# Covering a Greasy Ridge with a Charged Rim: Mutations on a Three-Helix Minibinder

The surface covered here is a greasy ridge with charge around it. A target helix offers proline, leucine and further along another leucine, with small polar residues between them; a nearby loop adds a valine, and acidic and basic side chains lie around these. The target is cytokinin riboside 5'-monophosphate phosphoribohydrolase from Bdellovibrionales bacterium, and the binder is a 64-residue minibinder with three helices. Every structure and every binding outcome below comes from a prediction model, not from an experiment.

Target sequence: MVRSVVVFCSSSDKISPLYFSEMTLLAEELVKNNFKIIYGGARLGLMGRLADAALKLGGEVVGVIPEYLNKPGIVHESLSELIIVNDLLDRKKKMLSLADAVIAAPGGMGTIDEITEVISLKQLDEHKKPILFHNFVDYWRPLLEYFEELHARGMISQELSDLYTYHESAQAVAQELLATGRGLNEAPRV

Starting binder sequence: QPPEDMTLEEAKEFIREYLYNEQGNENLEGYLEEIEEMLEDMTLDEAREAVAIIAAYMERKARR

Folding the sequences together gives this model.
């Protein structure tokens, strides 16, 4: 059963309001379905929107932030729990360890770093956690198409559908989490 | 692509229609309120950018 979800997403405030509205919906879907939210602990961009929207609905939000970013104006100061780690590598490790499933919402290079590491670890059988792209308005298309090319060239040997899925709406992401959580932990599996 | 002369109200209506119907987000009163609050606060430039994003996506989807 999936009970906690880590969300990787943008910290930029310079993006379309469309992304902020969709992040509010994702937060609402996750809290409505009783998922604990794990994220990078910042108050900026979509990260801040995720935490604020979830907390407003009484959701549980756990942030993981490296010590050097634990400063006023960067760190979210109202989280359910804040875990301070040594650096960005420890942050990624800790976030994954706390999560039963992984969501990549729209984001930049940091999001790509986080999601590709999680995919790589899954390919190496280091974990079996569901990995979902929140592919709002086809945001992730260039990256996902590149993964298809890598697979076609033999650079990724596993079927991509065994590694991750992608969904166009927050509701579809939540529905997949619930369906996948049933398959991982719910009877009947026989 | 939005027309050069698309008004703010036309852009907002395009965005509203997309979010209500094409994305399938019809489930929560709080979500509908969020959409309307976003639209109320949008500048013309923001609305035109959002239309461009949605229109590009719809065009790619139609090609499939």
């Amino acid at each position: 059963m999936v009970r906690s979800v880590v969300v990787f997403c943008s910290s930029s405030d310079k993006i379309s309001p469309l992304y902020f509205s969709e992040m509010t919906l994702l937060a609402e879907e996750l809290v409505k379905n009783n998922f604990k939210i794990i994220y990078g602990g910042a108050r900026l961009g979509l990260m801040g929107r995720l935490a604020d929207a979830a907390l407003k609905l009484g959701g549980e939000v756990v942030g993981v932030i490296p010590e050097y970013l634990n400063k006023p104006g960067i760190v979210h100061e109202s989280l359910s729990e804040l875990i301070i780690v040594n650096d960005l590598l420890d942050r990624k490790k800790k976030m994954l360890s706390l999560a039963d499933a992984v969501i990549a919402a729209p984001g930049g290079m940091g999001t790509i770093d986080e999601i590709t590491e999680v995919i790589s670890l899954k390919q190496l059988d280091e974990h079996k956690k569901p990995i979902l792209f929140h592919n709002f308005v086809d945001y992730w298309r260039p990256l996902l198409e590149y993964f298809e090319e890598l697979h076609a060239r033999g650079m990724i040997s596993q079927e991509l559908s065994d590694l991750y899925t992608y969904h166009e709406s927050a509701q579809a992401v939540a529905q997949e989490l619930l369906a996948t959580g049933r398959g991982l932990n719910e009877a009947p599996r026989v | 692509q939005p027309p050069e002369d698309m008004t703010l109200e036309e852009a907002k209506e395009f965005i509203r229609e997309y979010l209500y119907n094409e994305q399938g987000n019809e489930n929560l009163e709080g979500y509908l309120e969020e959409i309307e609050e976003m639209l109320e606060d949008m500048t013309l430039d923001e609305a035109r950018e959002a239309v461009a994003i949605i229109a590009a996506y719809m065009e790619r989807k139609a090609r499939r």

At the start, binder helix 2 and helix 3 cover most of the ridge. M38 lies against the target's P17, L18 and S21, while A50, I53 and I54 cover L18. At the rim, the binder's R60 forms a salt bridge with the target's D138, and E34 forms one with R49. Each trial changes the running best, which is replaced only when a trial is predicted to improve on it.

## Trial 1: Y31A and E34V

Both mutations sit on binder helix 2. Together they are expected to enhance affinity, and the pair becomes the running best. Y31 covered the target's L25, which A31 only grazes. E34 touched S21 and T24 and paired with R49; V34 gives up that salt bridge but reaches L25 as well. Elsewhere, the binder's K61 gains a salt bridge with E168. A nonpolar side chain probably suits L25 better than an acid does, though the trial cannot separate the two mutations.

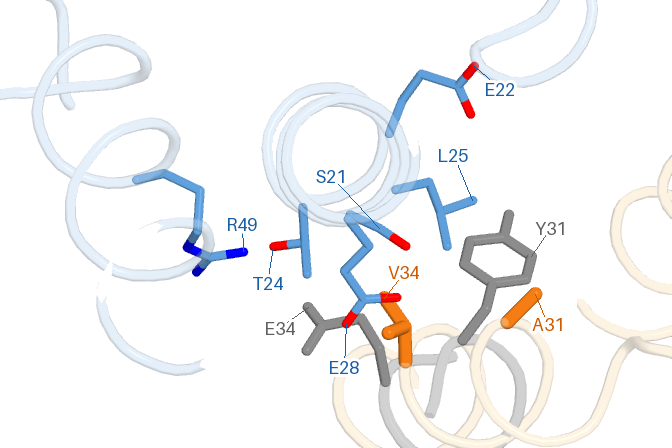
Y31A and E34V in close-up, old side chains gray, new ones orange, and target residues including S21, T24, L25 and R49 blue. Each close-up shows one of several predicted models, with close polar atoms joined by dashes; the text counts only contacts that most of the models share.

## Trial 2: Q23L

Position 23 is on binder helix 1. This mutation is predicted to be harmless, with no real gain, so the running best stays. Q23 brushes the target's L25, and L23 brushes L25 and Q171. With so little contact either way, the side chain probably has little to contribute.

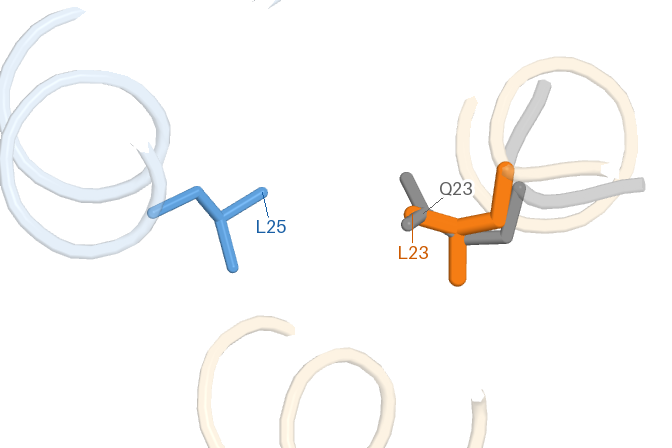
Q23L beside the target's L25.

## Trial 3: E49D

This mutation on helix 3 shortens an acid and keeps its charge. Affinity is expected to stay about the same, and the running best is kept. Both E49 and D49 make only slight contact with the target's S16. The binder's L19 picks up contact with F136, but with no predicted benefit.

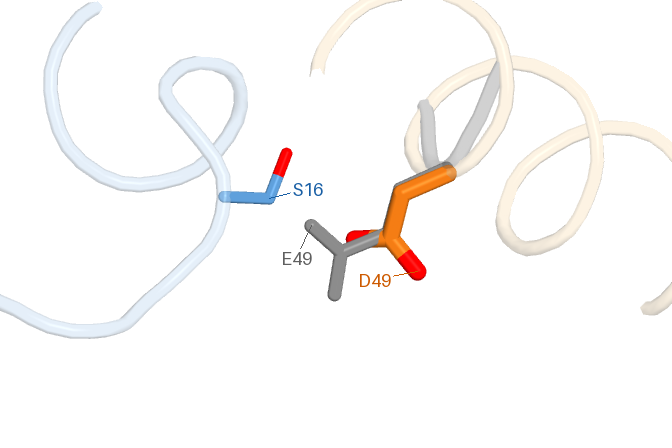
E49D beside the target's S16.

## Trial 4: Y57A

Position 57 is on helix 3, facing the target's loop. The mutant is expected to be a stronger binder and becomes the running best. Y57 rested on V137 and D138 and hydrogen-bonded to E168; A57 keeps only the contact with V137. Around it, the binder's L19 now reaches L18 and F136, and R60 gains a hydrogen bond to the backbone of D138 and is no longer close to the like-charged R141. The smaller side chain may leave its neighbors room to settle better.

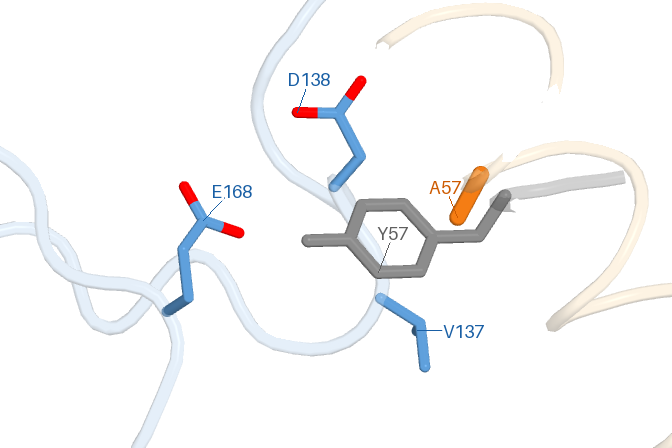
Y57A near the target's V137, D138 and E168.

## Trial 5: I53E

This mutation puts an acid in the middle of helix 3's greasy face. It is predicted to be harmful, so the running best stands. I53 nestles against the target's L18, Y19 and V137. E53 gains a hydrogen bond to Y19 and still touches Y19 and V137, but loses L18. The likely reason is that a charged side chain is a poor partner for a greasy patch, and one hydrogen bond does not make up for it.

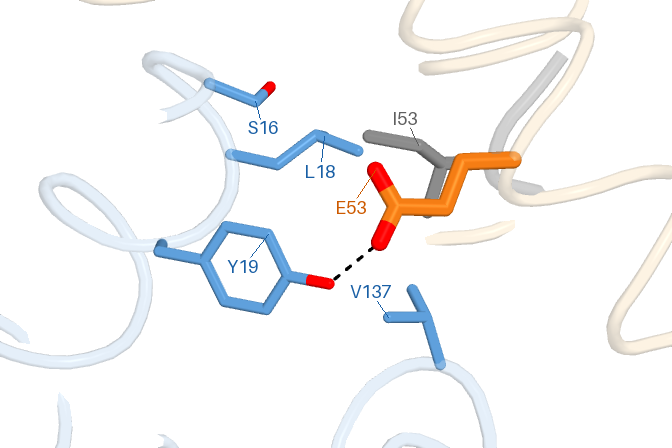
I53E among the target's S16, L18, Y19 and V137.

## Trial 6: G30D

Position 30 is in the loop before helix 2. The mutation is predicted to make no clear difference, and the running best is unchanged. G30 has no lasting contact with the target, and D30 only skims E28. Two acids side by side offer no attraction, which fits the lack of gain.

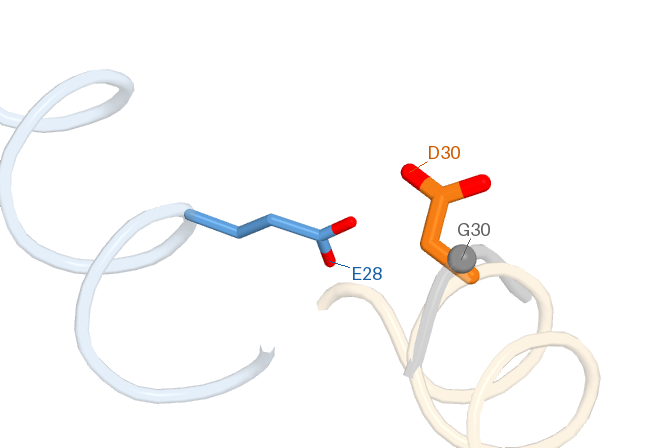
G30D beside the target's E28.

## Trial 7: A50W

Here a very small side chain on helix 3 becomes a very large one. The mutant is expected to be a much weaker binder, so it is set aside. A50 sits on the target's L18. W50 touches more, namely S16, L18, Y19 and V137, with a hydrogen bond to S16. Meanwhile the binder's M42 loses P17, L19 loses L18, and R60 comes close to the like-charged R141. The bulk of tryptophan probably disturbs the fit around it, so more contact at one position need not mean a better interface.

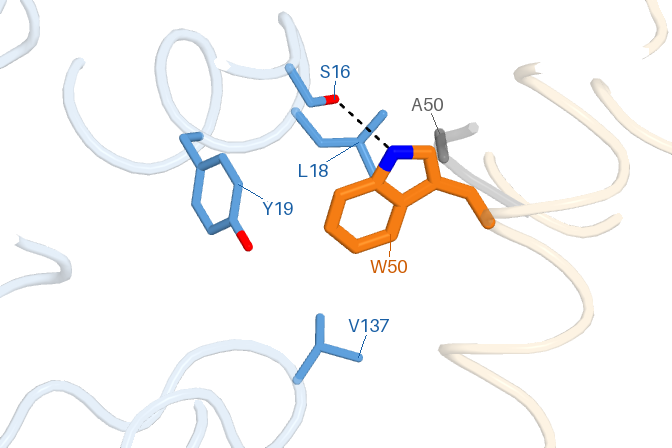
A50W with the target's S16, L18, Y19 and V137.

## Trial 8: A57H and R64W

One mutation is on helix 3 and the other in the loop at the binder's end. As a pair they are expected to reduce affinity, and the running best remains. H57 keeps V137 and adds D138. R64 had a salt bridge with the target's D138 and lay along R141, despite the like charge; W64 has no stable contact. The binder's R60 also loses its hydrogen bonds to the backbones of V137 and D138. Losing a positive charge beside an acid is a plausible cause, but the share of each mutation is unknown.

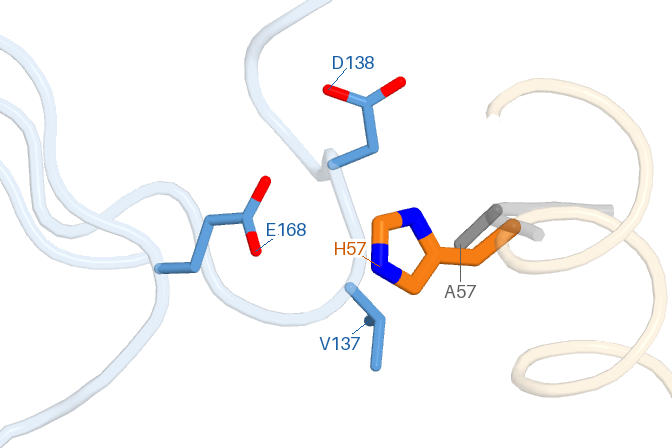
A57H near the target's V137, D138 and E168.

## Trial 9: N25Y

Position 25 lies in the loop between helices 1 and 2. This mutation is predicted to be helpful, and it gives a new running best. N25 makes no lasting contact with the target. Y25 settles against E22, L25 and S169, and hydrogen-bonds to E22 and to the backbone of A170. Nearby, the binder's L28 reaches the target's E29, and the backbone of the binder's own E29 hydrogen-bonds to K32. Tyrosine probably suits this mixed spot because it has both a greasy ring and a polar hydroxyl.

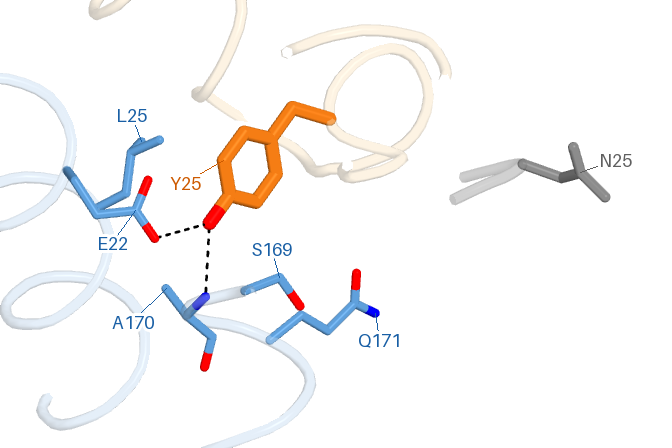
N25Y, with the old binder laid onto the new pose, near the target's E22, L25, S169, A170 and Q171.

## Trial 10: Q23M and K61R

These mutations fall on helix 1 and helix 3. Together they are expected to leave affinity about where it was, so the running best holds. Q23 lightly touches the target's F136, E168 and S169; M23 sits more firmly on F136 and S169, and its backbone hydrogen-bonds to Q171. R61 keeps K61's salt bridge with E168, as expected when one positive side chain replaces another. The contacts do not explain why the additions at position 23 bring no gain.

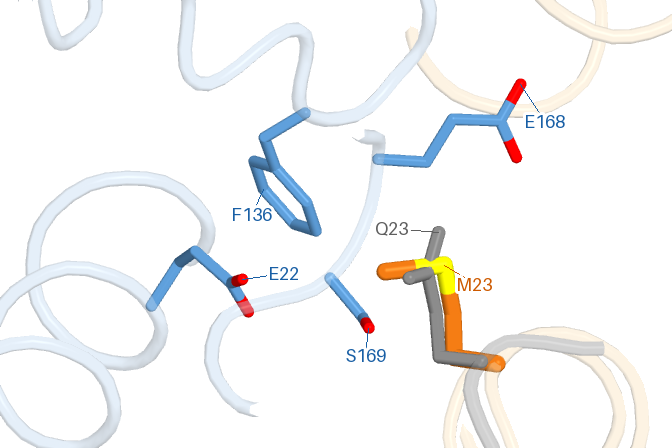
Q23M near the target's E22, F136, E168 and S169.

## Trial 11: E29D

The binder's E29 is in the loop leading into helix 2. Replacing it with the shorter acid is predicted to be harmless but no improvement, and the running best stays. In both versions the contact is a hydrogen bond from the binder's backbone to the target's K32. That bond does not depend directly on the side chain, which may be why the change matters little.

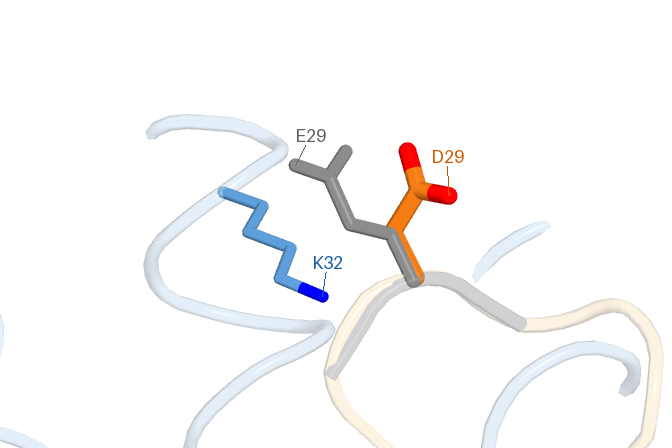
E29D beside the target's K32.

## Trial 12: E29S

The same loop position now loses its charge. Again, no real change in affinity is expected, and the running best is kept. S29 preserves the backbone hydrogen bond to K32, so a negative side chain seems unnecessary here.

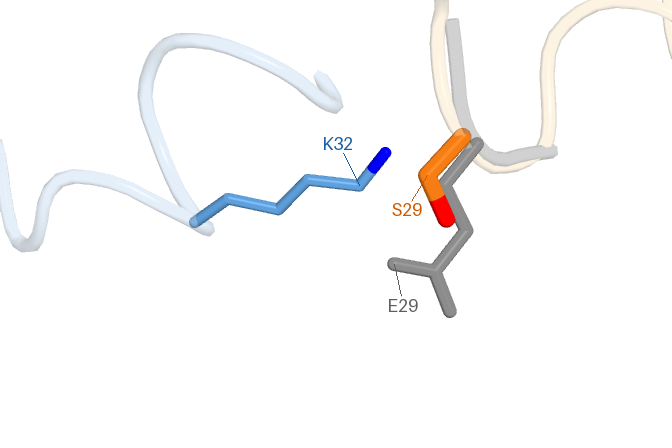
E29S beside the target's K32.

## Trial 13: Y18L and K61Q

One mutation removes an aromatic ring from helix 1, and the other removes a charge from helix 3. The double mutant is expected to be a far weaker binder, so the running best stands. Y18 rests on the target's V137, while L18 finds no stable contact. K61's salt bridge with E168 shrinks to a light touch on D138 and E168 by Q61. Farther off, Y25 loses the backbone of A170, E29 loses K32, and the binder's I35 loses L25. Losing both the ring and the charge may contribute, but their shares cannot be told apart.

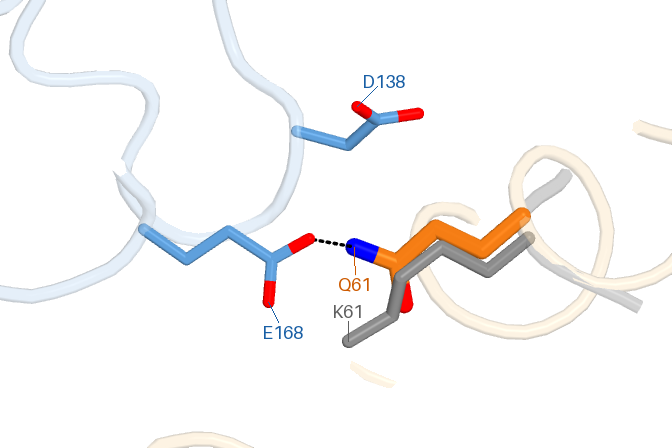
K61Q near the target's D138 and E168.

## Trial 14: Y18F

This mutation keeps the ring at position 18 and removes only its hydroxyl. It is predicted to be neither helpful nor harmful, and the running best is unchanged. F18 lies against V137 just as Y18 does. The ring probably supplies what this contact needs, with the hydroxyl adding little.

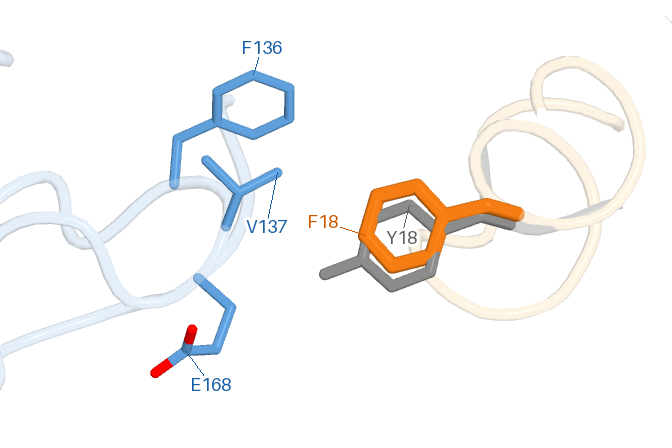
Y18F near the target's F136, V137 and E168.

## Trial 15: E29K

The binder's loop position 29 now switches from negative to positive. Affinity is expected to hold about steady, so the running best remains. K29 loses the backbone hydrogen bond and only grazes the target's K32. Like charges offer no attraction there, yet the prediction shows no clear penalty, so this contact seems to carry little weight.

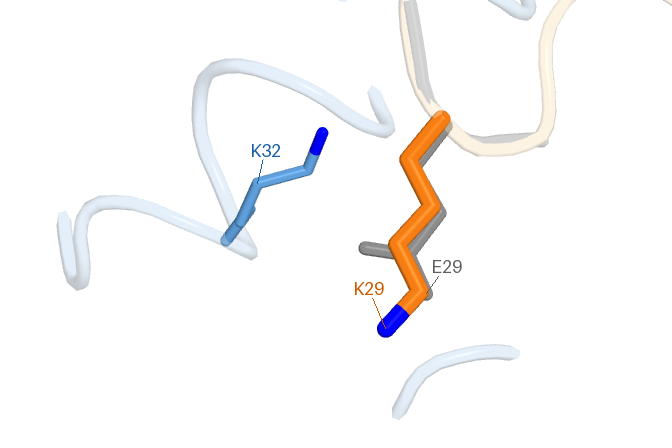
E29K beside the target's K32.

## Trial 16: E46D

Position 46 is near the start of helix 3. The shorter acid is predicted to be harmless, without displacing the running best. Both E46 and D46 rest on the target's P17. Charge and contact are both kept, which fits the flat result.

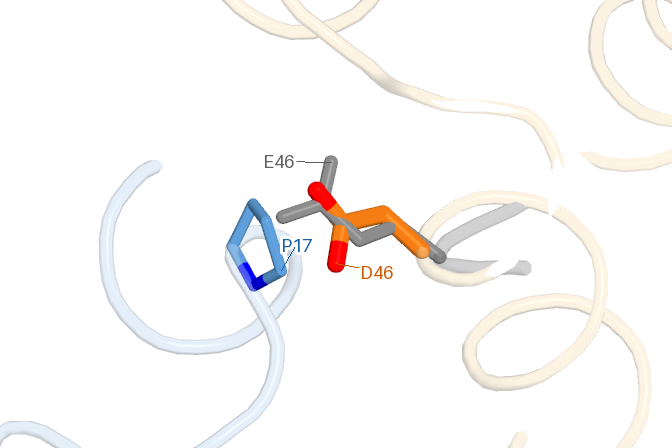
E46D beside the target's P17.

## Trial 17: Y25E and V34I

One mutation is in the loop after helix 1, the other on helix 2. The pair is expected to be a weaker binder, so the running best is kept. Y25 loses all its contacts, including the hydrogen bonds to E22 and the backbone of A170; E25 has no lasting contact. I34 keeps T24 and L25, gains E28 and loses S21. The binder's L28, E29 and I35 also lose their contacts with E29, K32 and L25 of the target. An acid near the target's E22 is a likely problem, but V34I could contribute too.

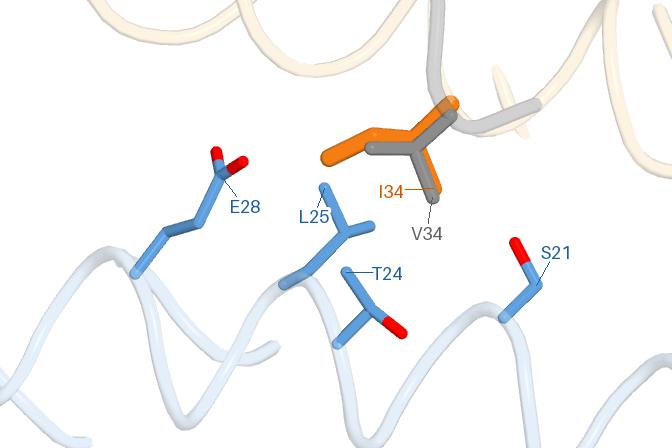
V34I near the target's S21, T24, L25 and E28.

## The final design

The overall best is the design from trial 9, which carries Y31A, E34V, Y57A and N25Y. It is expected to be a much stronger binder than the start.

Final binder sequence: QPPEDMTLEEAKEFIREYLYNEQGYENLEGALEVIEEMLEDMTLDEAREAVAIIAAAMERKARR

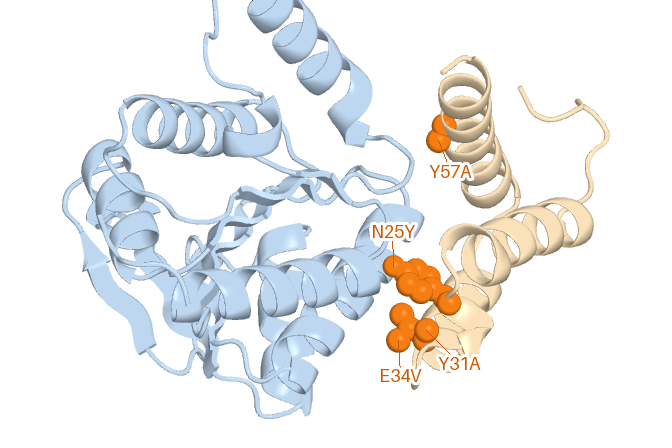
The whole final complex, target pale blue and binder pale orange, with side chains that differ from the start as orange spheres.

## What this target wants from a binder

The predictions favor a greasy core on helices 2 and 3. M38, I53 and I54 cover the target's P17 and L18 region, and I53 should stay nonpolar, since an acid there is predicted to be harmful. Position 50 favors a small side chain: alanine fits, while tryptophan is predicted to be very costly. Position 57 favors alanine over tyrosine; histidine was tried only alongside R64W, so its own effect is open.

Position 25 favors tyrosine, which meets both greasy and polar neighbors. Glutamate there came with a predicted loss, though V34I was changed too. Position 18 accepts tyrosine or phenylalanine against V137; leucine looks risky, but was tested only with K61Q. Valine at position 34 came in with Y31A, so its own benefit is likely rather than shown.

At the rim, positive side chains suit the target's acids: R60 and R64 face D138, and lysine or arginine at position 61 faces E168. Keeping them is the cautious choice, although no trial removes one alone. Positions 29, 30, 46 and 49 tolerated the mutations tried, as did position 23, so they are poor places to look for large gains. Above all, avoid charge in the greasy core and bulk where the helix sits close, and do not judge a mutation by how many new contacts it makes.